# Side-chain swaps in a nanobody against a Vibrio DUF1330 protein

The target was a DUF1330 domain-containing protein from Vibrio.

Target sequence: MYLFCRQSVQDYQVWQDFFRVSTVVYEEAGLILKNVWKGESNNVFIIFKVENVKVAKAFIKSPATEKHREKAGVLTNEMHFMEEI

Starting nanobody, numbered sequentially along the chain: QVQLAETGGGLVQPGGARTLSCAASESITRFFVTGWYRQAPGKPRELVAEIYSNGLIYYGDSLKGRFTISRDNAANTVNLQMNNLAPEDTALYYCNAILYRRYGWKDYWGQGTQVTVSS

Backbone model:
């Protein structure tokens, strides 16, 4: 099980700073960071391996997590849970 | 459970300086954010300063550049240096730590340390 995220961000440098802060959260949120890409037009792309689906969904849905994304300048956040075929 | 212990409070003369220290029972580098808040009698609790796990720092609006937050990883403390203290800075000062545990964000508070600026 994997989680794909595409985010549009207001300022890449601000986003990168808060992304680095979030590394202390991922293990507890049932997520293993696999890849991060800087795309065009201030888009970022992130792949996680999902270690625990229930824990990861609780983290994603939390209002406090949304507030932290806003502080990082995330304008849109697209997420897909994916299985390898 | 995370335990936070504040030290450094007391009586200070106007224009004086004081350093508050917050000791944590877990490594402060694993906290998402650690901060200092204050509450004067009859007023809402307000942010003084906060420091994120990556070293980013934010200050509350009312401080006019008189306060400095820092992190001492070796001592496992988050410190607040306060300069040019005035009676308006009289408050109970709290250490706060935020981290994520399995199914939720956790918000831990110390008991607070009183700072009193005599007029």

All structures and binding changes here were predicted by computer, not measured.

1. Y52V, in CDR2, came out far behind the starting nanobody in the prediction. The tyrosine had rested against target F18 and V21 and hydrogen-bonded to target K71; with valine, the binder could not be placed reliably. A short, branched side chain probably lacked the reach for either job. The starting sequence remained the template, the base for further swaps.

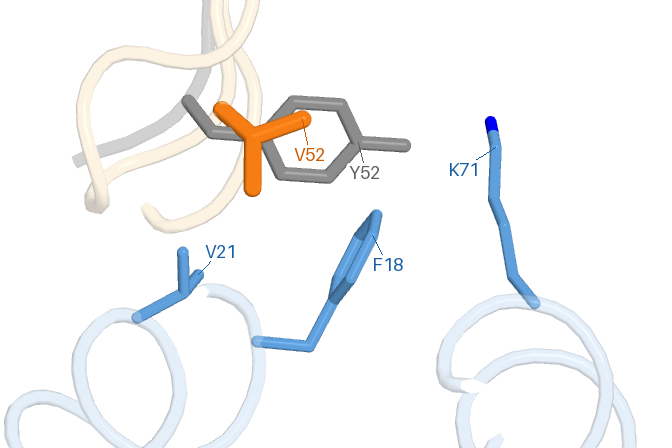
Y52V overlaid on the earlier pose, with the old side chain gray, the new one orange, and target F18, V21 and K71 blue. Each close-up shows one of several predicted models, with close polar atoms joined by dashes; the description keeps to bonds found in a majority of the models.

2. F32Y, in CDR1, gave a predicted gain and became the template. Both rings lay against target V21, V25 and H68, an environment suited to an aromatic side chain. The added hydroxyl showed no hydrogen bond, and binder L56 lost touch with target D17, so the contacts did not explain the gain.

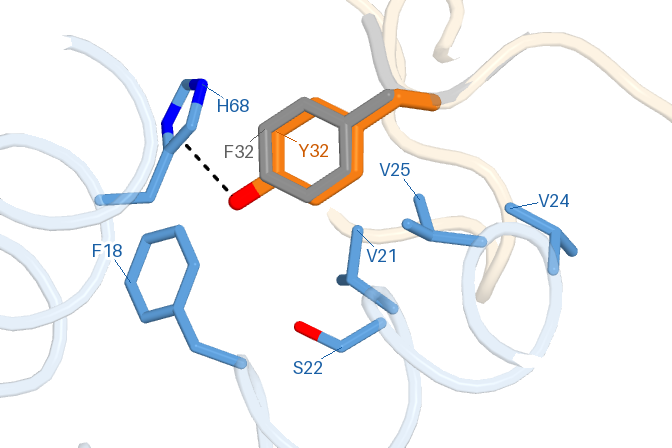
F32Y with target V21, V25 and H68.

3. With S53I/R101A/Y103H, computed binding went down sharply, and the swaps were discarded. In CDR2, serine had hydrogen-bonded to the target's V21 backbone and touched its V24, whereas isoleucine only grazed V21. In CDR3, A101 gave up a faint contact with target E28, and H103 lost the tyrosine's hold on target K54 and V55. Hydrogen bonds from binder Y52 and N54 also disappeared, leaving no single swap to blame.

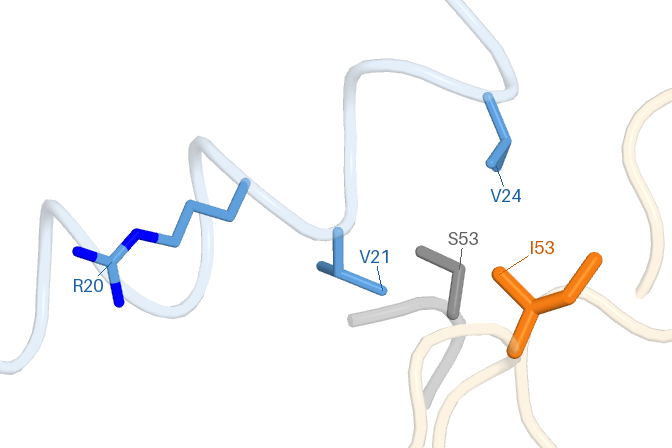
S53I with target R20, V21 and V24.

4. I98Q, in CDR3, was predicted to improve binding and joined the template. Isoleucine had made no lasting contact, but glutamine's amide hydrogen-bonded to target H68, plausibly the source of the gain. The surrounding bonds changed too: binder Y32 gained one to target S22, while binder Y52 and S53 lost theirs to target K71 and V21.

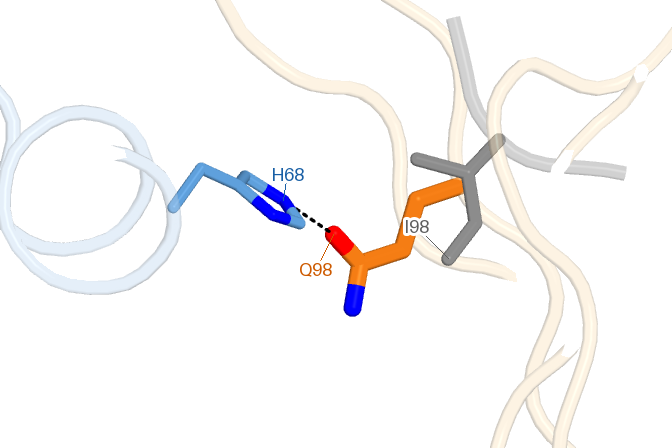
I98Q with target H68.

5. Y52D/S53N/L56I brought a large predicted loss and was rejected, with no dependable model of the complex. Binder Y52 had covered target F18 and V21, now hydrogen-bonding to target H68. Binder L56 had touched target D17 and F18, while S53 had contributed little. Aspartate's charge seemed ill suited to this largely nonpolar patch, though it was not tested alone.

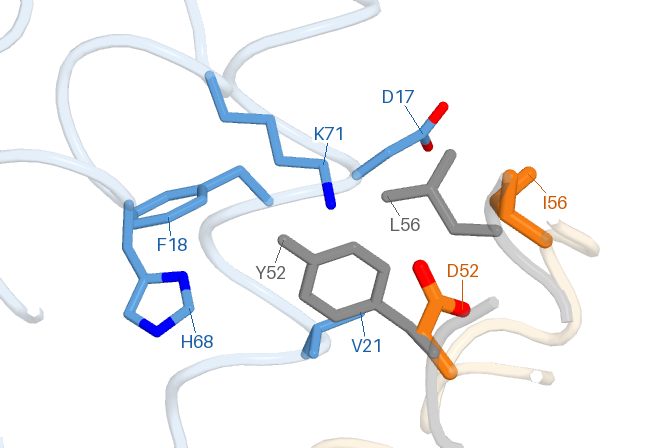
Y52D and L56I with target D17, F18, V21, H68 and K71.

6. R102I, in CDR3, fell far behind in the prediction and was dropped. Arginine had touched target V55; isoleucine instead met target E28, A29 and F59 as the binder shifted. Binder Y32 lost target S22 and V25, though it gained a hydrogen bond to H68. The new hydrophobic contacts apparently did not compensate for the disturbed fit.

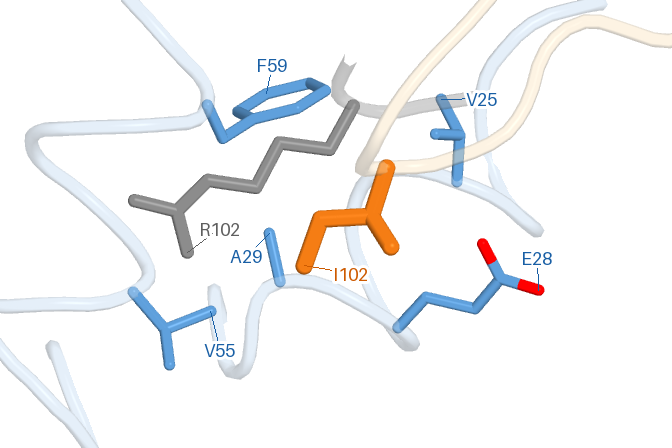
R102I with target E28, A29, V55 and F59, the old binder overlaid on the new pose.

7. Computed binding dropped steeply with Y32F/Y52E/Y100L, leaving the template unchanged. No convincing arrangement emerged. The swaps removed the hydroxyl that bonded to target S22, the ring over target F18 and V21, and a CDR3 ring lying against target V25, E28, A29 and F59. Phenylalanine had already been tolerated at binder position 32, so the other swaps were likelier causes.

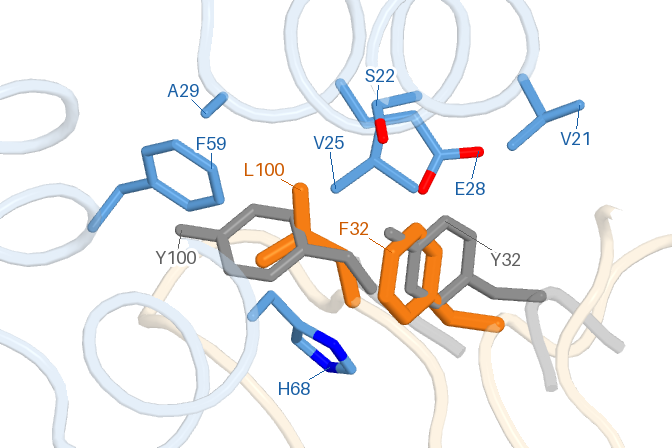
Y100L and Y32F with target V21, S22, V25, E28, A29, F59 and H68.

8. L56V/Y100K/R102V was predicted to impair binding severely and was set aside. The binder's placement became uncertain. Valine shortened the side chains that had reached target D17 and F18 from CDR2 and target V55 from CDR3. Lysine might have paired with target E28, but probably could not replace a ring against target V25, A29 and F59. These effects could not be separated.

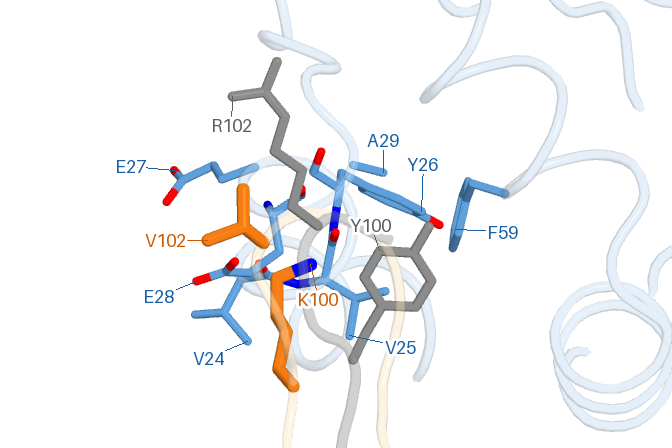
Y100K and R102V overlaid on the earlier pose, with target V25, E28, A29 and F59.

9. W105V, in CDR3, produced a large predicted loss and was not kept. Tryptophan had spanned target V25, F59, A64 and H68 and hydrogen-bonded to target T65. Valine held none of these, the binder moved, and its Y32 and Q98 lost their links to H68. The broad indole ring probably anchored the loop in a way that a small hydrophobic group could not.

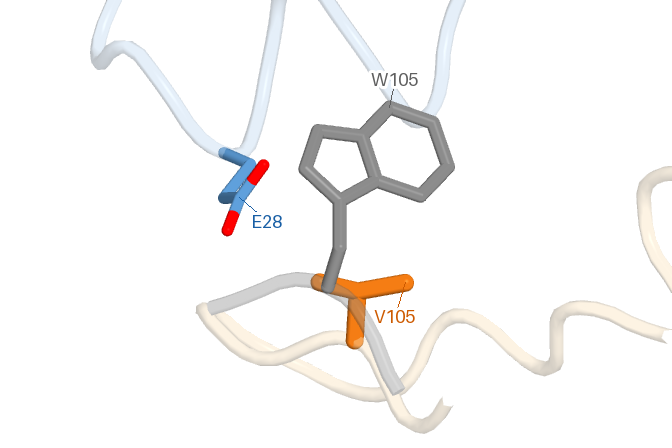
W105V with target E28, the old binder overlaid on the new pose.

10. Y32W came out about level in the prediction, so the template kept tyrosine. Tryptophan touched the same target residues, V21, S22, V25 and H68, and exchanged the hydrogen bond to S22 for one to the V21 backbone. The site seemed to accept a larger ring without rewarding it.

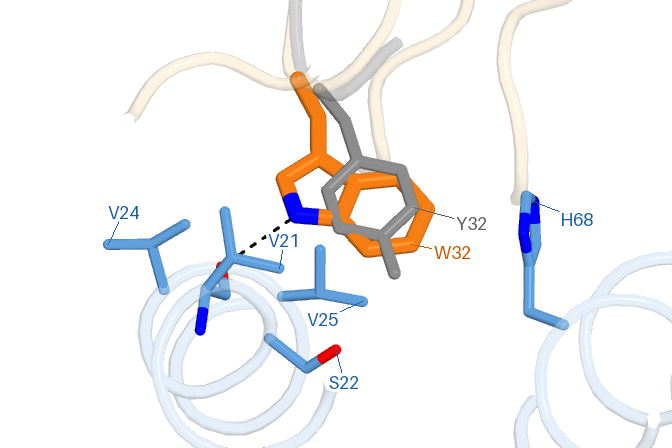
Y32W with target V21, S22, V25 and H68.

11. For Y58K, in CDR2, computed binding went down a long way, and tyrosine stayed. Its ring had lain against target K71, whereas lysine left the complex without a trustworthy model. Losing the ring and placing a positive charge beside K71 could both have contributed.

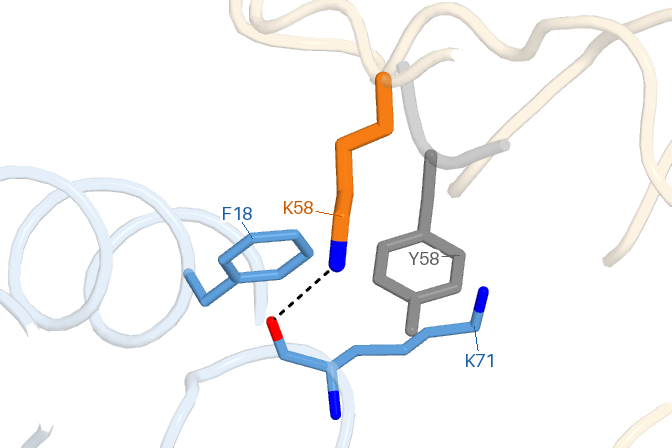
Y58K with target F18 and K71.

12. I28V/Y32F/S53I/G104A came out ahead in the prediction and became the template. Binder F32 lost the hydrogen bond to target S22 but added contact with target V24. Binder I53 also reached V24, where serine had only brushed target V21. Binder positions 28 and 104 stayed off the target, while the backbone of binder R102 gained a hydrogen bond to target E28. Better nonpolar coverage of V24 may have helped, but no swap was isolated, and S53I had also appeared in the loss of design 3.

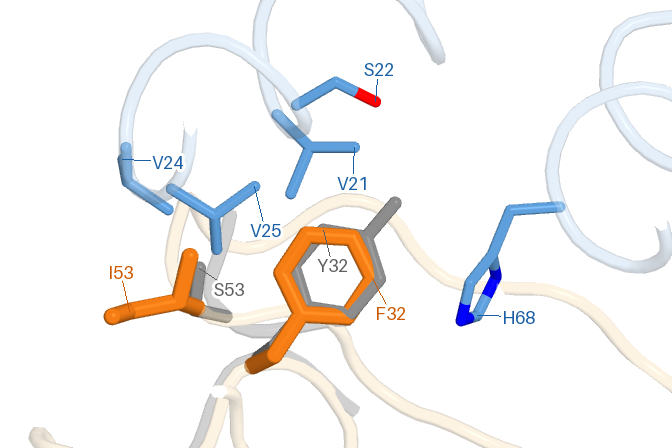
Y32F and S53I with target V21, S22, V24, V25 and H68.

13. Y103G was predicted to impair binding and was discarded. Tyrosine had leaned against target E28 and V55; glycine kept only a faint contact with E28. Lost surface and a more flexible CDR3 could explain the decline. Histidine had also failed to keep the V55 contact in design 3.

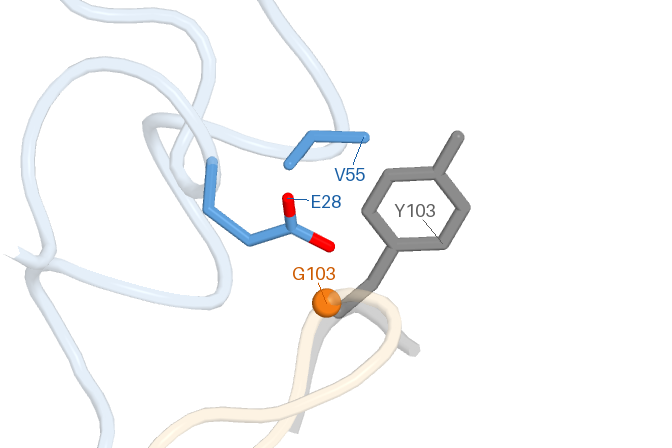
Y103G with target E28 and V55.

14. E50Q/Y100F/W105S suffered a heavy predicted loss, and the template stood. No reliable complex was obtained. In CDR2, glutamine removed the charge behind a salt bridge to target K71. In CDR3, phenylalanine kept a ring but lacked the hydroxyl, and serine removed the indole that had bonded to target T65. Given design 9, losing tryptophan might have sufficed, so the other swaps could not be judged.

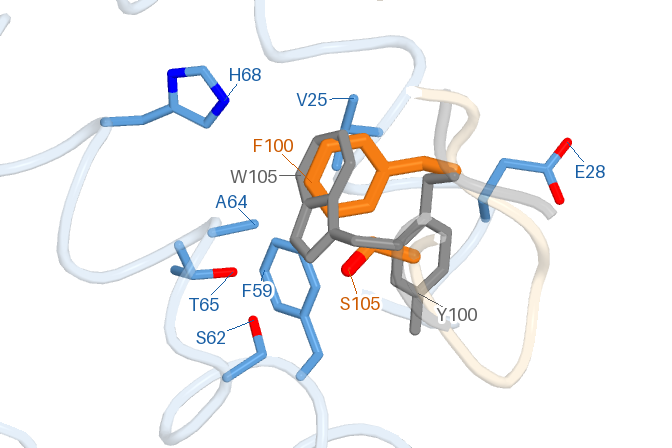
Y100F and W105S with target V25, E28, F59, A64, T65 and H68.

15. With R30K/I57L/R101A, computed binding went up, and all three swaps entered the template. Binder positions 30 in CDR1 and 57 in CDR2 had no sustained target contact before or after, and A101 skimmed target E28 as arginine had. Elsewhere, binder Y52 gained contact with target H68, and binder Y58 with target K71. The loops may have settled differently, but the swapped residues' own contacts offered no explanation.

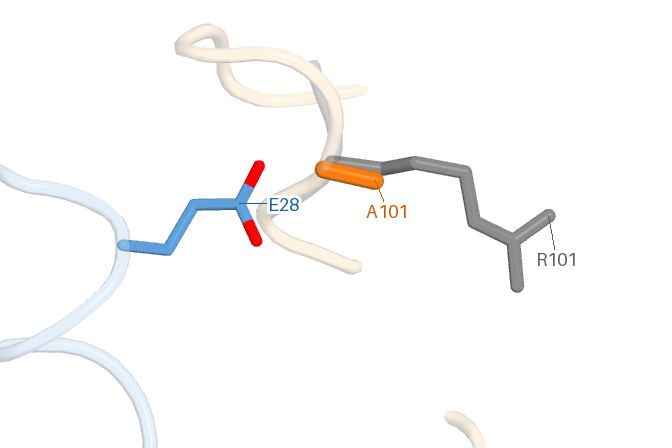
R101A with target E28.

16. Y52F/N54S/Y100N finished far behind in the prediction, had no well-defined placement, and was rejected. Phenylalanine could not make the tyrosine's hydrogen bond to target H68, and serine shortened a side chain that had touched target V21. Asparagine removed the ring lying against target V25, E28, A29 and F59. Any of these could have mattered.

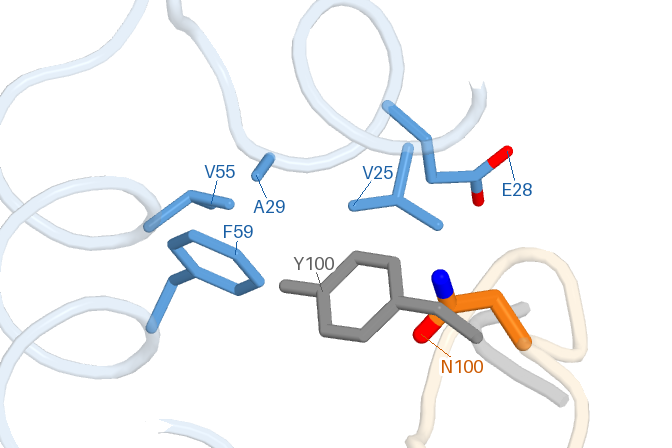
Y100N overlaid on the earlier pose, with target V25, E28, A29, V55 and F59.

Design 15 was the best overall, with a confidently modelled interface and a large predicted gain over the start. It carried I28V/R30K/S53I/I57L/I98Q/R101A/G104A, with position 32 back at phenylalanine.

Final sequence: QVQLAETGGGLVQPGGARTLSCAASESVTKFFVTGWYRQAPGKPRELVAEIYINGLLYYGDSLKGRFTISRDNAANTVNLQMNNLAPEDTALYYCNAQLYARYAWKDYWGQGTQVTVSS

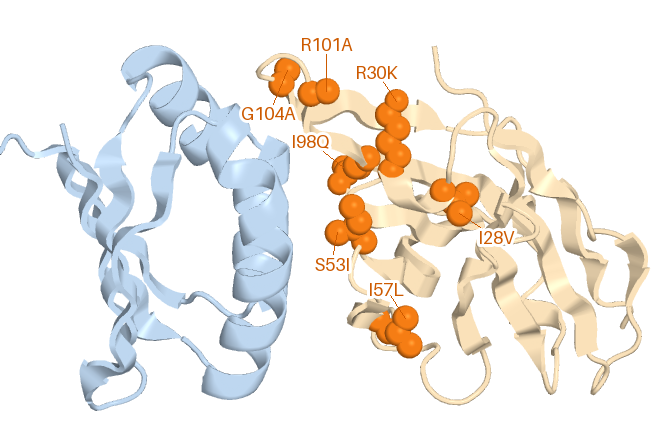
The final complex, with the target pale blue, the binder pale orange, and side chains that differ from the start as orange spheres.

The predictions favored aromatic side chains spread over the target's helices, supported by polar contacts. Single swaps made the clearest case for binder Y52 over target F18, V21 and H68, binder Y58 beside target F18 and K71, and binder W105 against target F59, A64, T65 and H68. They also supported a hydrogen-bonding glutamine at position 98 for target H68 and tyrosine at 103 for target V55. Position 32 accepted phenylalanine, tyrosine or tryptophan against target V21 and V25.

Binder Y100 against target F59, the salt bridge from binder E50 to target K71, and binder L56 beside target F18 looked worth keeping, as did binder I53 near target V24, though these were only changed in combination. The predictions disfavored small side chains at binder positions 52, 103 and 105, lysine at 58 next to the target's own lysine, and isoleucine at 102, where new contacts came with a shifted fit.